# Design review: an antibody Fv against a Pleomorphomonas HicB-like antitoxin

The starting design is an antibody Fv that lies across the strands and neighbouring loops of its target, a HicB-like antitoxin domain-containing protein from Pleomorphomonas. Nothing here has been made or assayed; structures and outcomes are all computed.

Target sequence: MAYAVALIHEEENSSFGVSFPDFPGCVSAASNLNDAIARAAVALAAHVKTLGENSQTLPALRTIDDIRRTLEIREAIIAAVPVDMPGKSIPVQITLNEHLLAALDRSAKASGTTRSDKIAEAIRASLRV

Starting design: VH: QVQLQESGPGLVKPSETLSLTCTVSGFPVSVSSWHWVRQAPGKGLEWLGVISKSGSTKYNTPFTSRLTISVDTSKNQFSLKLSSVTAADTAVYYCARFLMLALLHWGQGTLVTVSS VL: EIVLTQSPDFQSVTPKEKVTITCRASQSVIFLLHWYQQKPDQSPKLLIKHITTLASGIPSRFSGSGSGTDFTLTINSLEAEDAATYYCQQHYKYPFTFGQGTKLEIK

Folding the sequences together gives this model.
């Protein structure tokens, strides 16, 4: 689970606006602070998903300490918002027993998916993630 | 709706103090940060300073010894005093409200001419 | 102090053309970079805040982009009413600073 820094500030027609320094254009607003943060988390997740789907570069995430050390204005509340950053697919080479691999391939075909997806599924189940 | 209006003398003699007031309508002066910005004729915008809600001030470097920004909550105003003026201080002076982490509401501006 | 350098200083443009104005910061301004429009004899008006977010009531032909030290204001289809001077500004570090301005005129 990664965290993106959010700045919460007073908005023109609402009580609170939220912006993400690492994601220009990802914004939200609401009449109260809790709703503004909740909507910001949803907006961020959608924004990150769109970047990933369009093969766009994902930004490096600054920490609260990075922002706090350098930001001089005091009209903003600084918060950390959880986000699932999509990982890159990395090719790996593995050696499996011939019969095990055949069984895996049959399972992938039966499920309408790929060998790689079935392997990832099995790894997640094993790691309980 | 927030409205800002600058007022003060349009002419100031060299070496004297330039004094301007910004009258705030539609919003209490005490609950926001307030800025002064100026623009010499034909030139760009120059940030002068800010007064925060707490009364803390921050001034642009060339003005730290000459500039005072203050708030009068009873009149719902904030003001600027710039001492020891020269012809270089001739400019349109704007007051502005800081909102949305930017300067959102601006006054109309008032021209101050420094001349004998 | 963070210096903002705009380019060009002046541009004469034909209506309906795409206009690009750049702002380069002498050091990184995370996302606290804003654009203002100033028409002759008027106060500046907030056009774009936080690099990309249009202020209320600003037409969609305006857009902002950039990151780090390099920022761009784009007018996709220039209208006659867009003749004005445009300023970038940073609110990241004191003293807050403006670019020197870019004046657009209509041919």
């Amino acid at each position: 689970m990664a965290y993106a820094v959010a700045l919460i500030h007073e908005e023109e027609n609402s009580s609170f606006g939220v912006s993400f320094p690492d994601f220009p254009g990802c914004v939200s607003a609401a009449s109260n602070l809790n709703d503004a943060i909740a909507r910001a988390a949803v907006a961020l997740a959608a924004h990150v998903k769109t970047l990933g789907e369009n093969s766009q570069t994902l930004p490096a995430l600054r920490t609260i300490d990075d922002i706090r050390r350098t930001l001089e204005i005091r009209e903003a509340i600084i918060a950390a918002v959880p986000v699932d950053m999509p990982g890159k697919s990395i090719p790996v080479q593995i050696t499996l027993n011939e019969h095990l691999l055949a069984a895996l391939d049959r399972s992938a075909k039966a499920s309408g998916t790929t060998r790689s997806d079935k392997i990832a599924e099995a790894i997640r189940a094993s790691l309980r993630v | 709706q927030v409205q800002l209006q600058e007022s003060g003398p349009g002419l100031v003699k060299p070496s004297e103090t330039l004094s301007l007031t910004c009258t705030v309508s539609g919003f209490p002066v005490s609950v926001s940060s307030w800025h002064w910005v100026r623009q010499a004729p034909g030139k760009g915008l120059e940030w002068l300073g800010v007064i925060s809600k707490s009364g803390s001030t921050k001034y642009n470097t060339p003005f730290t010894s000459r500039l005072t920004i203050s708030v009068d909550t009873s009149k719902n105003q904030f003001s600027l005093k710039l001492s020891s003026v020269t012809a270089a201080d001739t400019a349109v002076y704007y007051c502005a409200r800081f909102l949305m982490l930017a300067l959102l509401h601006w006054g109309q501006g008032t021209l101050v001419t420094v001349s004998s | 102090e963070i210096v903002l350098t705009q380019s060009p200083d002046f541009q004469s443009v034909t209506p309906k053309e795409k206009v690009t104005i750049t702002c380069r910061a002498s050091q990184s301004v995370i996302f606290l970079l804003h654009w203002y429009q100033q028409k002759p004899d008027q106060s500046p008006k907030l056009l774009i805040k936080h690099i990309t977010t249009l202020a209320s009531g600003i037409p969609s032909r305006f857009s902002g982009s950039g990151s780090g030290t390099d920022f761009t204001l784009t007018i996709n289809s220039l209208e006659a009413e867009d003749a004005a001077t445009y300023y970038c500004q940073q609110h990241y570090k004191y003293p807050f600073t403006f670019g020197q301005g870019t004046k657009l005129e209509i041919k």

Binder residues carry H: for the heavy chain or L: for the light chain, and residues without a prefix belong to the target. Numbering is sequential along each chain and follows no antibody scheme.

CDR-H3 runs along the acidic stretch from Glu10 to Glu12 and reaches across to His9, Ile73, Glu75 and Ala76. CDR-L1 covers Leu7, Ser19, Pro21 and Arg62, with CDR-L2 beside it, extending to Pro24 and Gly25. CDR-L3 follows the segment from Thr70 to Ile73. Each round makes its swaps on the current lead, the best design up to that point.

## CDR-L3 and CDR-H3, from Thr70 to the acidic strand

Round 1 is H:p.Val31Gly + L:p.Tyr92Leu: a better binder, by prediction. L:Tyr92 hydrogen-bonds to Thr70 and rests against Thr70 and Leu71. Leucine gives up that bond, keeps the packing and makes a backbone-to-backbone hydrogen bond with Glu72, perhaps because a smaller side chain lets the loop settle closer. H:Lys53 also gains a salt bridge to Glu10, and L:Lys93 reaches Thr70. Neither residue at H:31 holds a steady contact, though an indirect contribution is possible. Both swaps carry forward.

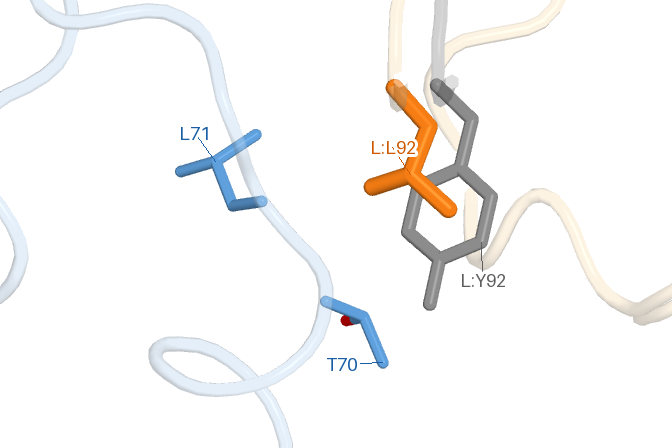
L:p.Tyr92Leu beside Thr70 and Leu71, with the old side chain in gray, the new one in orange and target residues in blue. Only one of the repeated predictions is pictured each time, with dashes for its possible hydrogen bonds; a bond that most other predictions lack is treated as absent in the text.

In round 2, the H:p.Leu99Met + L:p.Lys93Gln variant looks, as modelled, like a worse binder than the current lead. Methionine lies along Glu10, Glu11 and Glu12 as leucine does. Glutamine stays against Glu72 and trades packing with Thr70 for a hydrogen bond to its backbone. Elsewhere, H:Leu101 leaves Glu75 and L:His50 leaves His9. Removing a positive charge beside Glu72 may matter, but the swaps cannot be separated.

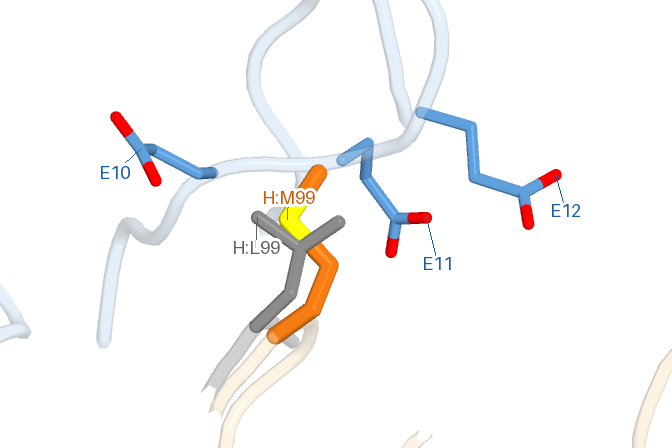
H:p.Leu99Met with target residues Glu10, Glu11 and Glu12.

Round 3 puts H:p.Phe98Leu in the binder: likely a poorer binder than the current lead, by prediction. Leucine still meets Ile73 and Glu75, and L:His91 and H:Ser33 close in on those same residues. CDR-L2, however, loses its contact with His9 and its hydrogen bonds to Ser19 and the Gly25 backbone. The larger, flat ring may help set the angle at which the whole Fv sits.

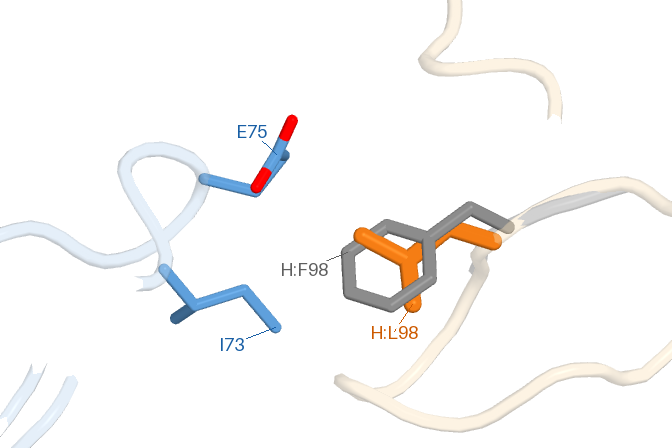
H:p.Phe98Leu next to target Ile73 and Glu75.

Round 4 is the H:p.Leu99His + L:p.Ser56Arg variant — drop; predicted to bind the target worse. Arginine turns a marginal contact with Glu12 into a salt bridge, but histidine only grazes Glu10 and Glu11, where leucine lies snugly. H:Met100 loses its backbone hydrogen bond with Glu10, and H:Leu104 comes off Glu12. The new charge pair and some added packing elsewhere apparently fail to offset a looser CDR-H3.

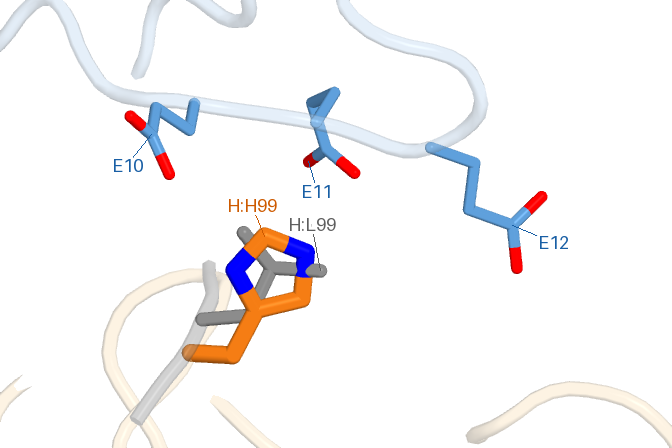
H:p.Leu99His along target Glu10, Glu11 and Glu12.

## CDR-L1 and its neighbours around Leu7, Pro21 and Ile73

Round 5 is H:p.Leu101Asn + L:p.Ile30Val: a far worse binder, as computed. In the current lead, H:Leu101 sits among His9, Ile73, Glu75 and Ala76, while L:Ile30 touches Pro21, Arg62 and Ile67. The variant cannot be placed reliably, so its contacts are unknown. Burying a polar amide in place of leucine is a plausible cost, and shortening L:Ile30 may add to it.

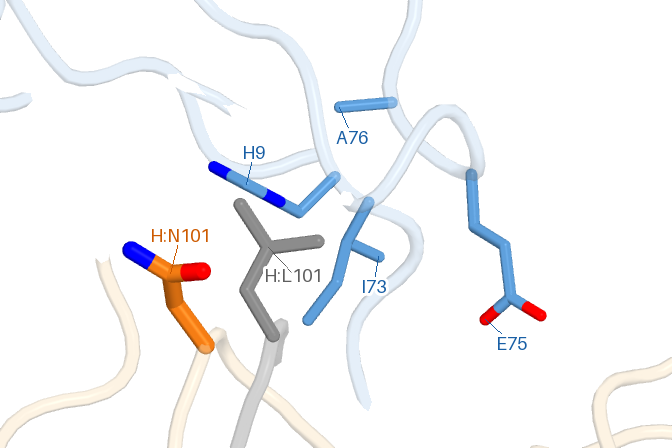
H:p.Leu101Asn with target His9, Ile73, Glu75 and Ala76.

In round 6, the H:p.Leu99Asn + L:p.Phe31Ile variant looks like a much worse binder than the current lead in the prediction. The swaps replace the leucine along the acidic strand and the ring covering Leu7, Ser19 and Pro21, and no dependable binding geometry emerges. Asparagine offers less nonpolar surface, and isoleucine branches close to the backbone and has less reach than phenylalanine. Either could be responsible.

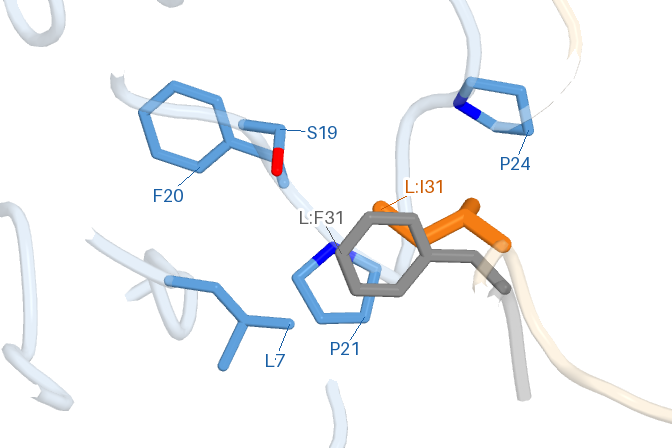
L:p.Phe31Ile with target Leu7, Ser19, Phe20, Pro21 and Pro24.

Round 7 puts H:p.Phe98Leu + L:p.Leu32Glu in the binder: expected to be a far poorer binder than the current lead. L:Leu32 sits at the fringe of Leu71 and Ile73, and the variant's position on the target is uncertain. The heavy-chain swap alone does less damage in round 3, which points to glutamate as an added burden, probably because it brings a charge to a nonpolar patch.

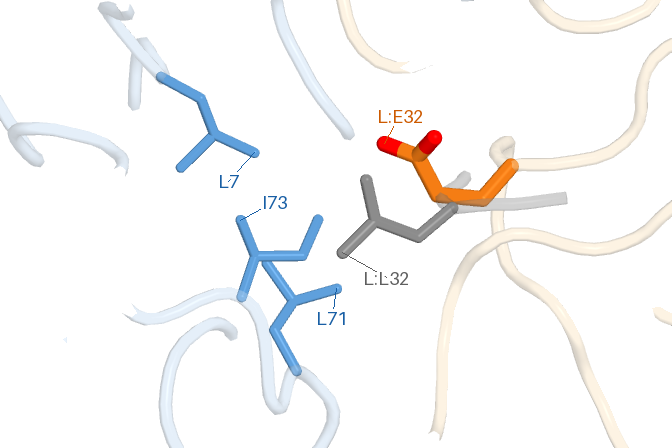
L:p.Leu32Glu near target Leu7, Leu71 and Ile73.

Round 8 is the L:p.Phe31Met + L:p.His91Asn variant — keeper; predicted to bind the target better. Methionine covers Leu7, Ser19 and Pro21 as phenylalanine does, so those contacts need no ring. Asparagine, like histidine, only brushes Ile73, but L:Leu32 and L:Tyr94 now press against that residue, while L:His50 loses its hydrogen bond to Ser19. The slimmer side chains may let the light chain nestle around Ile73. Both swaps enter the current lead and share the credit.

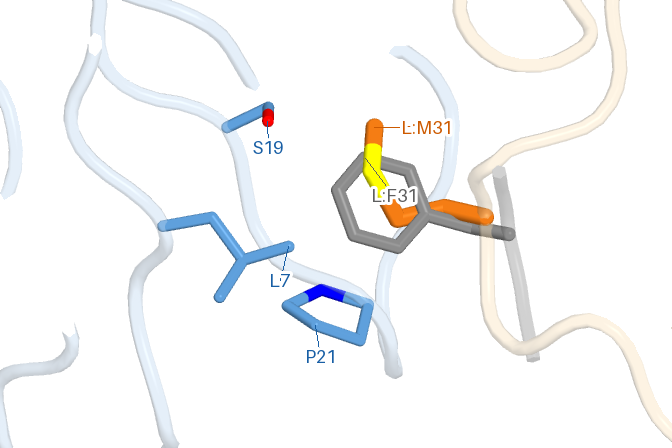
L:p.Phe31Met against target Leu7, Ser19 and Pro21.

## The light chain along Arg62 to Ile73

Round 9 is L:p.Ile30Leu + L:p.Lys93Arg: no real change in predicted binding. At L:30, leucine keeps Ile67 and exchanges Pro21 for Arg62. Where lysine leans on Thr70 and Glu72, arginine forms a salt bridge with Glu72 and hydrogen bonds to the backbone of Arg69 and Thr70. Such polar contacts compete with water and may yield little, or the swaps may cancel. Neither is kept.

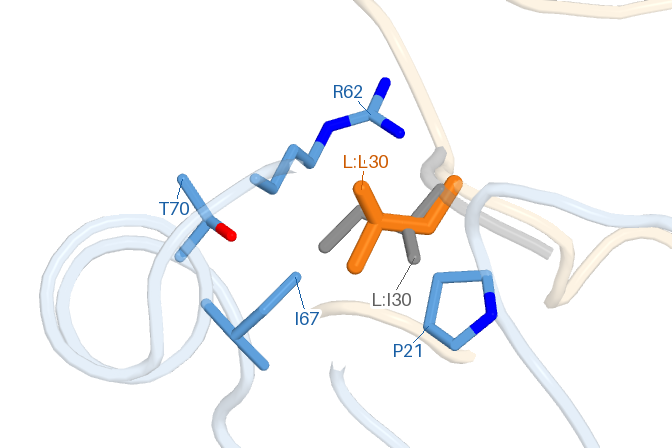
L:p.Ile30Leu among target Pro21, Arg62, Ile67 and Thr70.

In round 10, the L:p.Asn91Ser + L:p.Tyr94Glu variant looks, as computed, like a worse binder than the current lead. Serine is as marginal at Ile73 as asparagine. The larger contact change is at L:94, where tyrosine lies against Glu72 and Ile73 and hydrogen-bonds to Glu72 through its own backbone. Glutamate retains only a faint contact with Glu72, and L:Leu32 also slips off Ile73. Lost packing and repulsion between like charges are plausible causes.

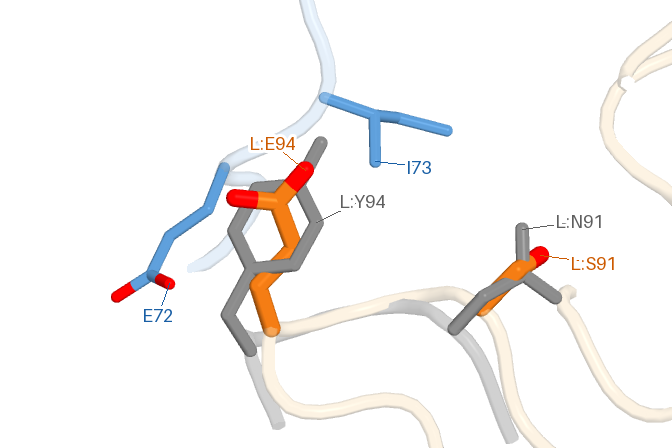
L:p.Asn91Ser + L:p.Tyr94Glu beside target Glu72 and Ile73.

Round 11 puts L:p.Leu32Phe in the binder: likely a better binder than the current lead, as modelled. Leucine contacts Ile73, whereas the ring spans Leu7 and Leu71. Around it, H:Leu101 gains Leu7, L:Met31 moves from Leu7 to Phe20 and H:Met100 gains Glu12, although L:Ile30 loses Ile67. This swap stands alone, so the gain is its own, probably from filling the nonpolar patch more completely. It carries forward.

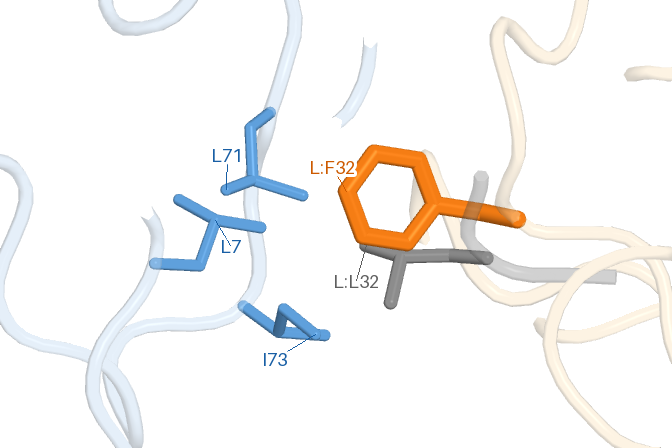
L:p.Leu32Phe with target Leu7, Leu71 and Ile73.

## The centre and rim of the interface

Round 12 is the H:p.Leu101Val variant — drop; predicted to bind the target far worse. Leucine touches Leu7, His9, Ile73, Glu75 and Ala76, and valine keeps only His9. Valine is nonpolar too, but a carbon shorter, so this position appears to need enough reach to bridge the target's strand and the loop opposite.

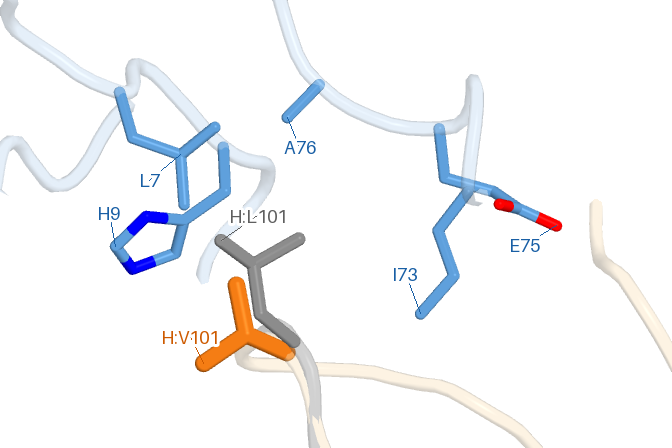
H:p.Leu101Val among target Leu7, His9, Ile73, Glu75 and Ala76.

Round 13 is H:p.Lys53Gly + L:p.Lys49Gln: a much worse binder, by prediction. H:Lys53 forms a salt bridge with Glu10, and the framework residue L:Lys49 lies just within reach of Glu11. Without them, the Fv has no trustworthy placement. Losing positive charge beside the acidic strand is a reasonable explanation, though glycine could also loosen CDR-H2.

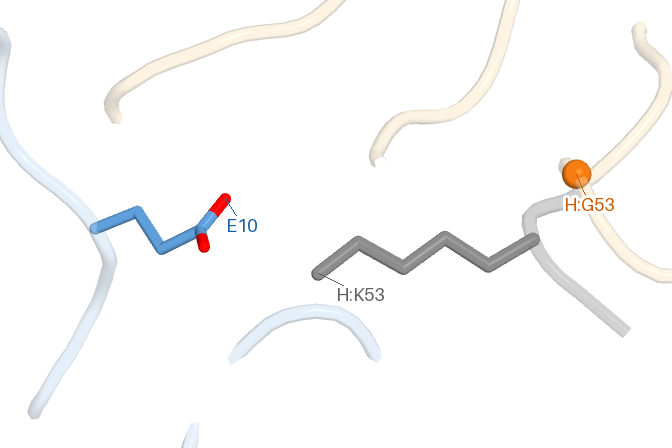
H:p.Lys53Gly near target Glu10, with the variant laid onto the earlier design's pose.

In round 14, the L:p.Ile30Gly variant looks like a far worse binder than the current lead, as modelled. Isoleucine rests against Pro21 and Arg62, while glycine makes no lasting contact. L:Met31 also loses Phe20, and L:Thr52 loses its hydrogen bond to the Gly25 backbone, although L:Phe32 picks up Ile73. The side chain seems to brace this edge of the light chain, and glycine's flexibility may compound its removal.

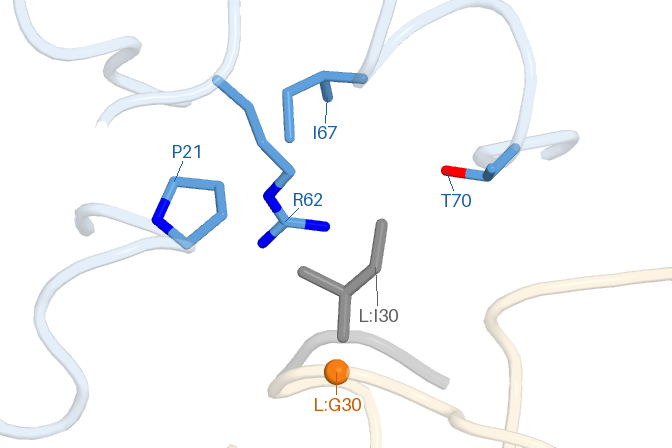
L:p.Ile30Gly with target Pro21, Arg62, Ile67 and Thr70.

Round 15 puts H:p.Met100His in the binder: expected to be a poorer binder than the current lead. Methionine lies along Glu11 and Glu12 while its backbone pairs with that of Glu10. Histidine keeps Glu11 and hydrogen-bonds to it, but gives up Glu12 and the backbone pairing. H:Leu104 also leaves Glu12, and L:Met31 leaves Phe20. A flexible side chain may let the backbones align where a rigid ring does not.

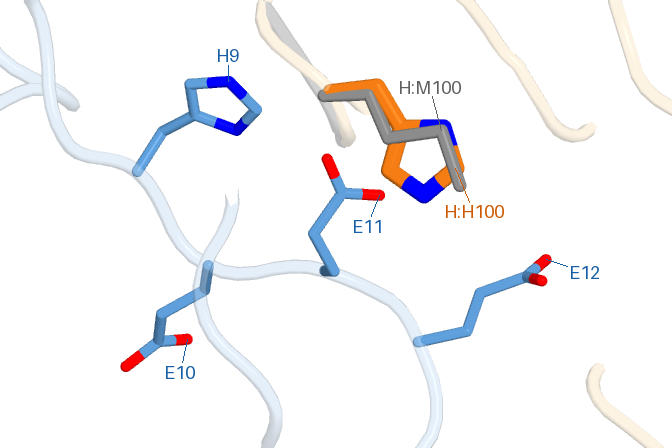
H:p.Met100His along target His9, Glu10, Glu11 and Glu12.

Round 16 is the L:p.Leu92Met variant — no clear gain or loss in predicted binding. Methionine reproduces leucine's contacts with Thr70 and Leu71 and keeps the backbone hydrogen bond with Glu72. The position seems to accept either medium-sized nonpolar side chain, and the current lead keeps leucine.

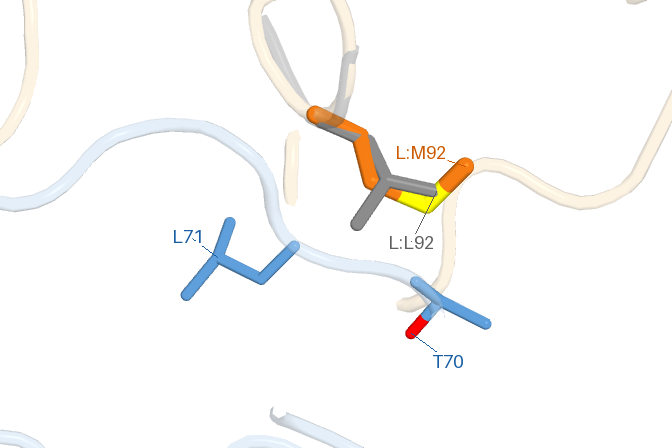
L:p.Leu92Met beside target Thr70 and Leu71.

## The interface as a whole

The best design overall is the one from round 11, carrying H:p.Val31Gly + L:p.Phe31Met + L:p.Leu32Phe + L:p.His91Asn + L:p.Tyr92Leu. It is predicted to bind far better than the start, and its interface is modelled with confidence.

Final design: VH: QVQLQESGPGLVKPSETLSLTCTVSGFPVSGSSWHWVRQAPGKGLEWLGVISKSGSTKYNTPFTSRLTISVDTSKNQFSLKLSSVTAADTAVYYCARFLMLALLHWGQGTLVTVSS VL: EIVLTQSPDFQSVTPKEKVTITCRASQSVIMFLHWYQQKPDQSPKLLIKHITTLASGIPSRFSGSGSGTDFTLTINSLEAEDAATYYCQQNLKYPFTFGQGTKLEIK

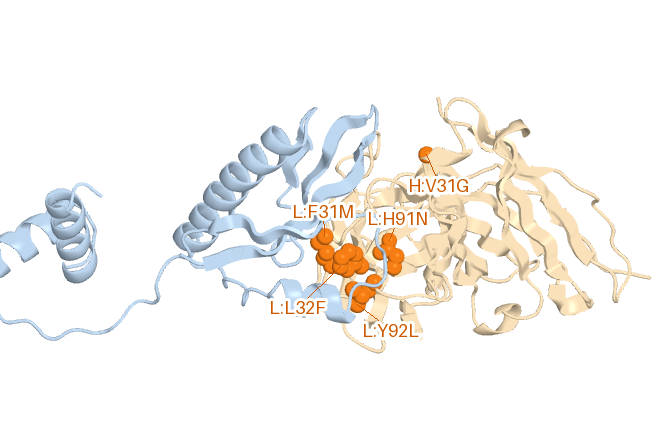
The whole final complex, with the target in pale blue, the binder in pale orange and side chains that differ from the start as orange spheres.

The predictions favour a well-filled nonpolar centre over Leu7, Leu71 and Ile73. The evidence from single swaps supports leucine over valine at H:101, and phenylalanine over leucine at both H:98 and L:32. Towards Pro21, L:30 needs a substantial side chain such as isoleucine. Methionine suits L:31, though it is only assessed together with L:Asn91.

Around that centre, the favoured designs pair backbones with the target, through H:Met100 at Glu10 and through leucine or methionine at L:92 with Glu72. Paired swaps give less direct support for keeping H:Leu99, L:Tyr94 and the positive charges at H:53, L:49 and L:93 that face the target's glutamates.

The predictions argue against shortening H:Leu101, stripping the side chain from L:30, or placing glutamate at L:32 or L:94. They also disfavour gaining a side-chain hydrogen bond or salt bridge at the cost of close packing and backbone pairing.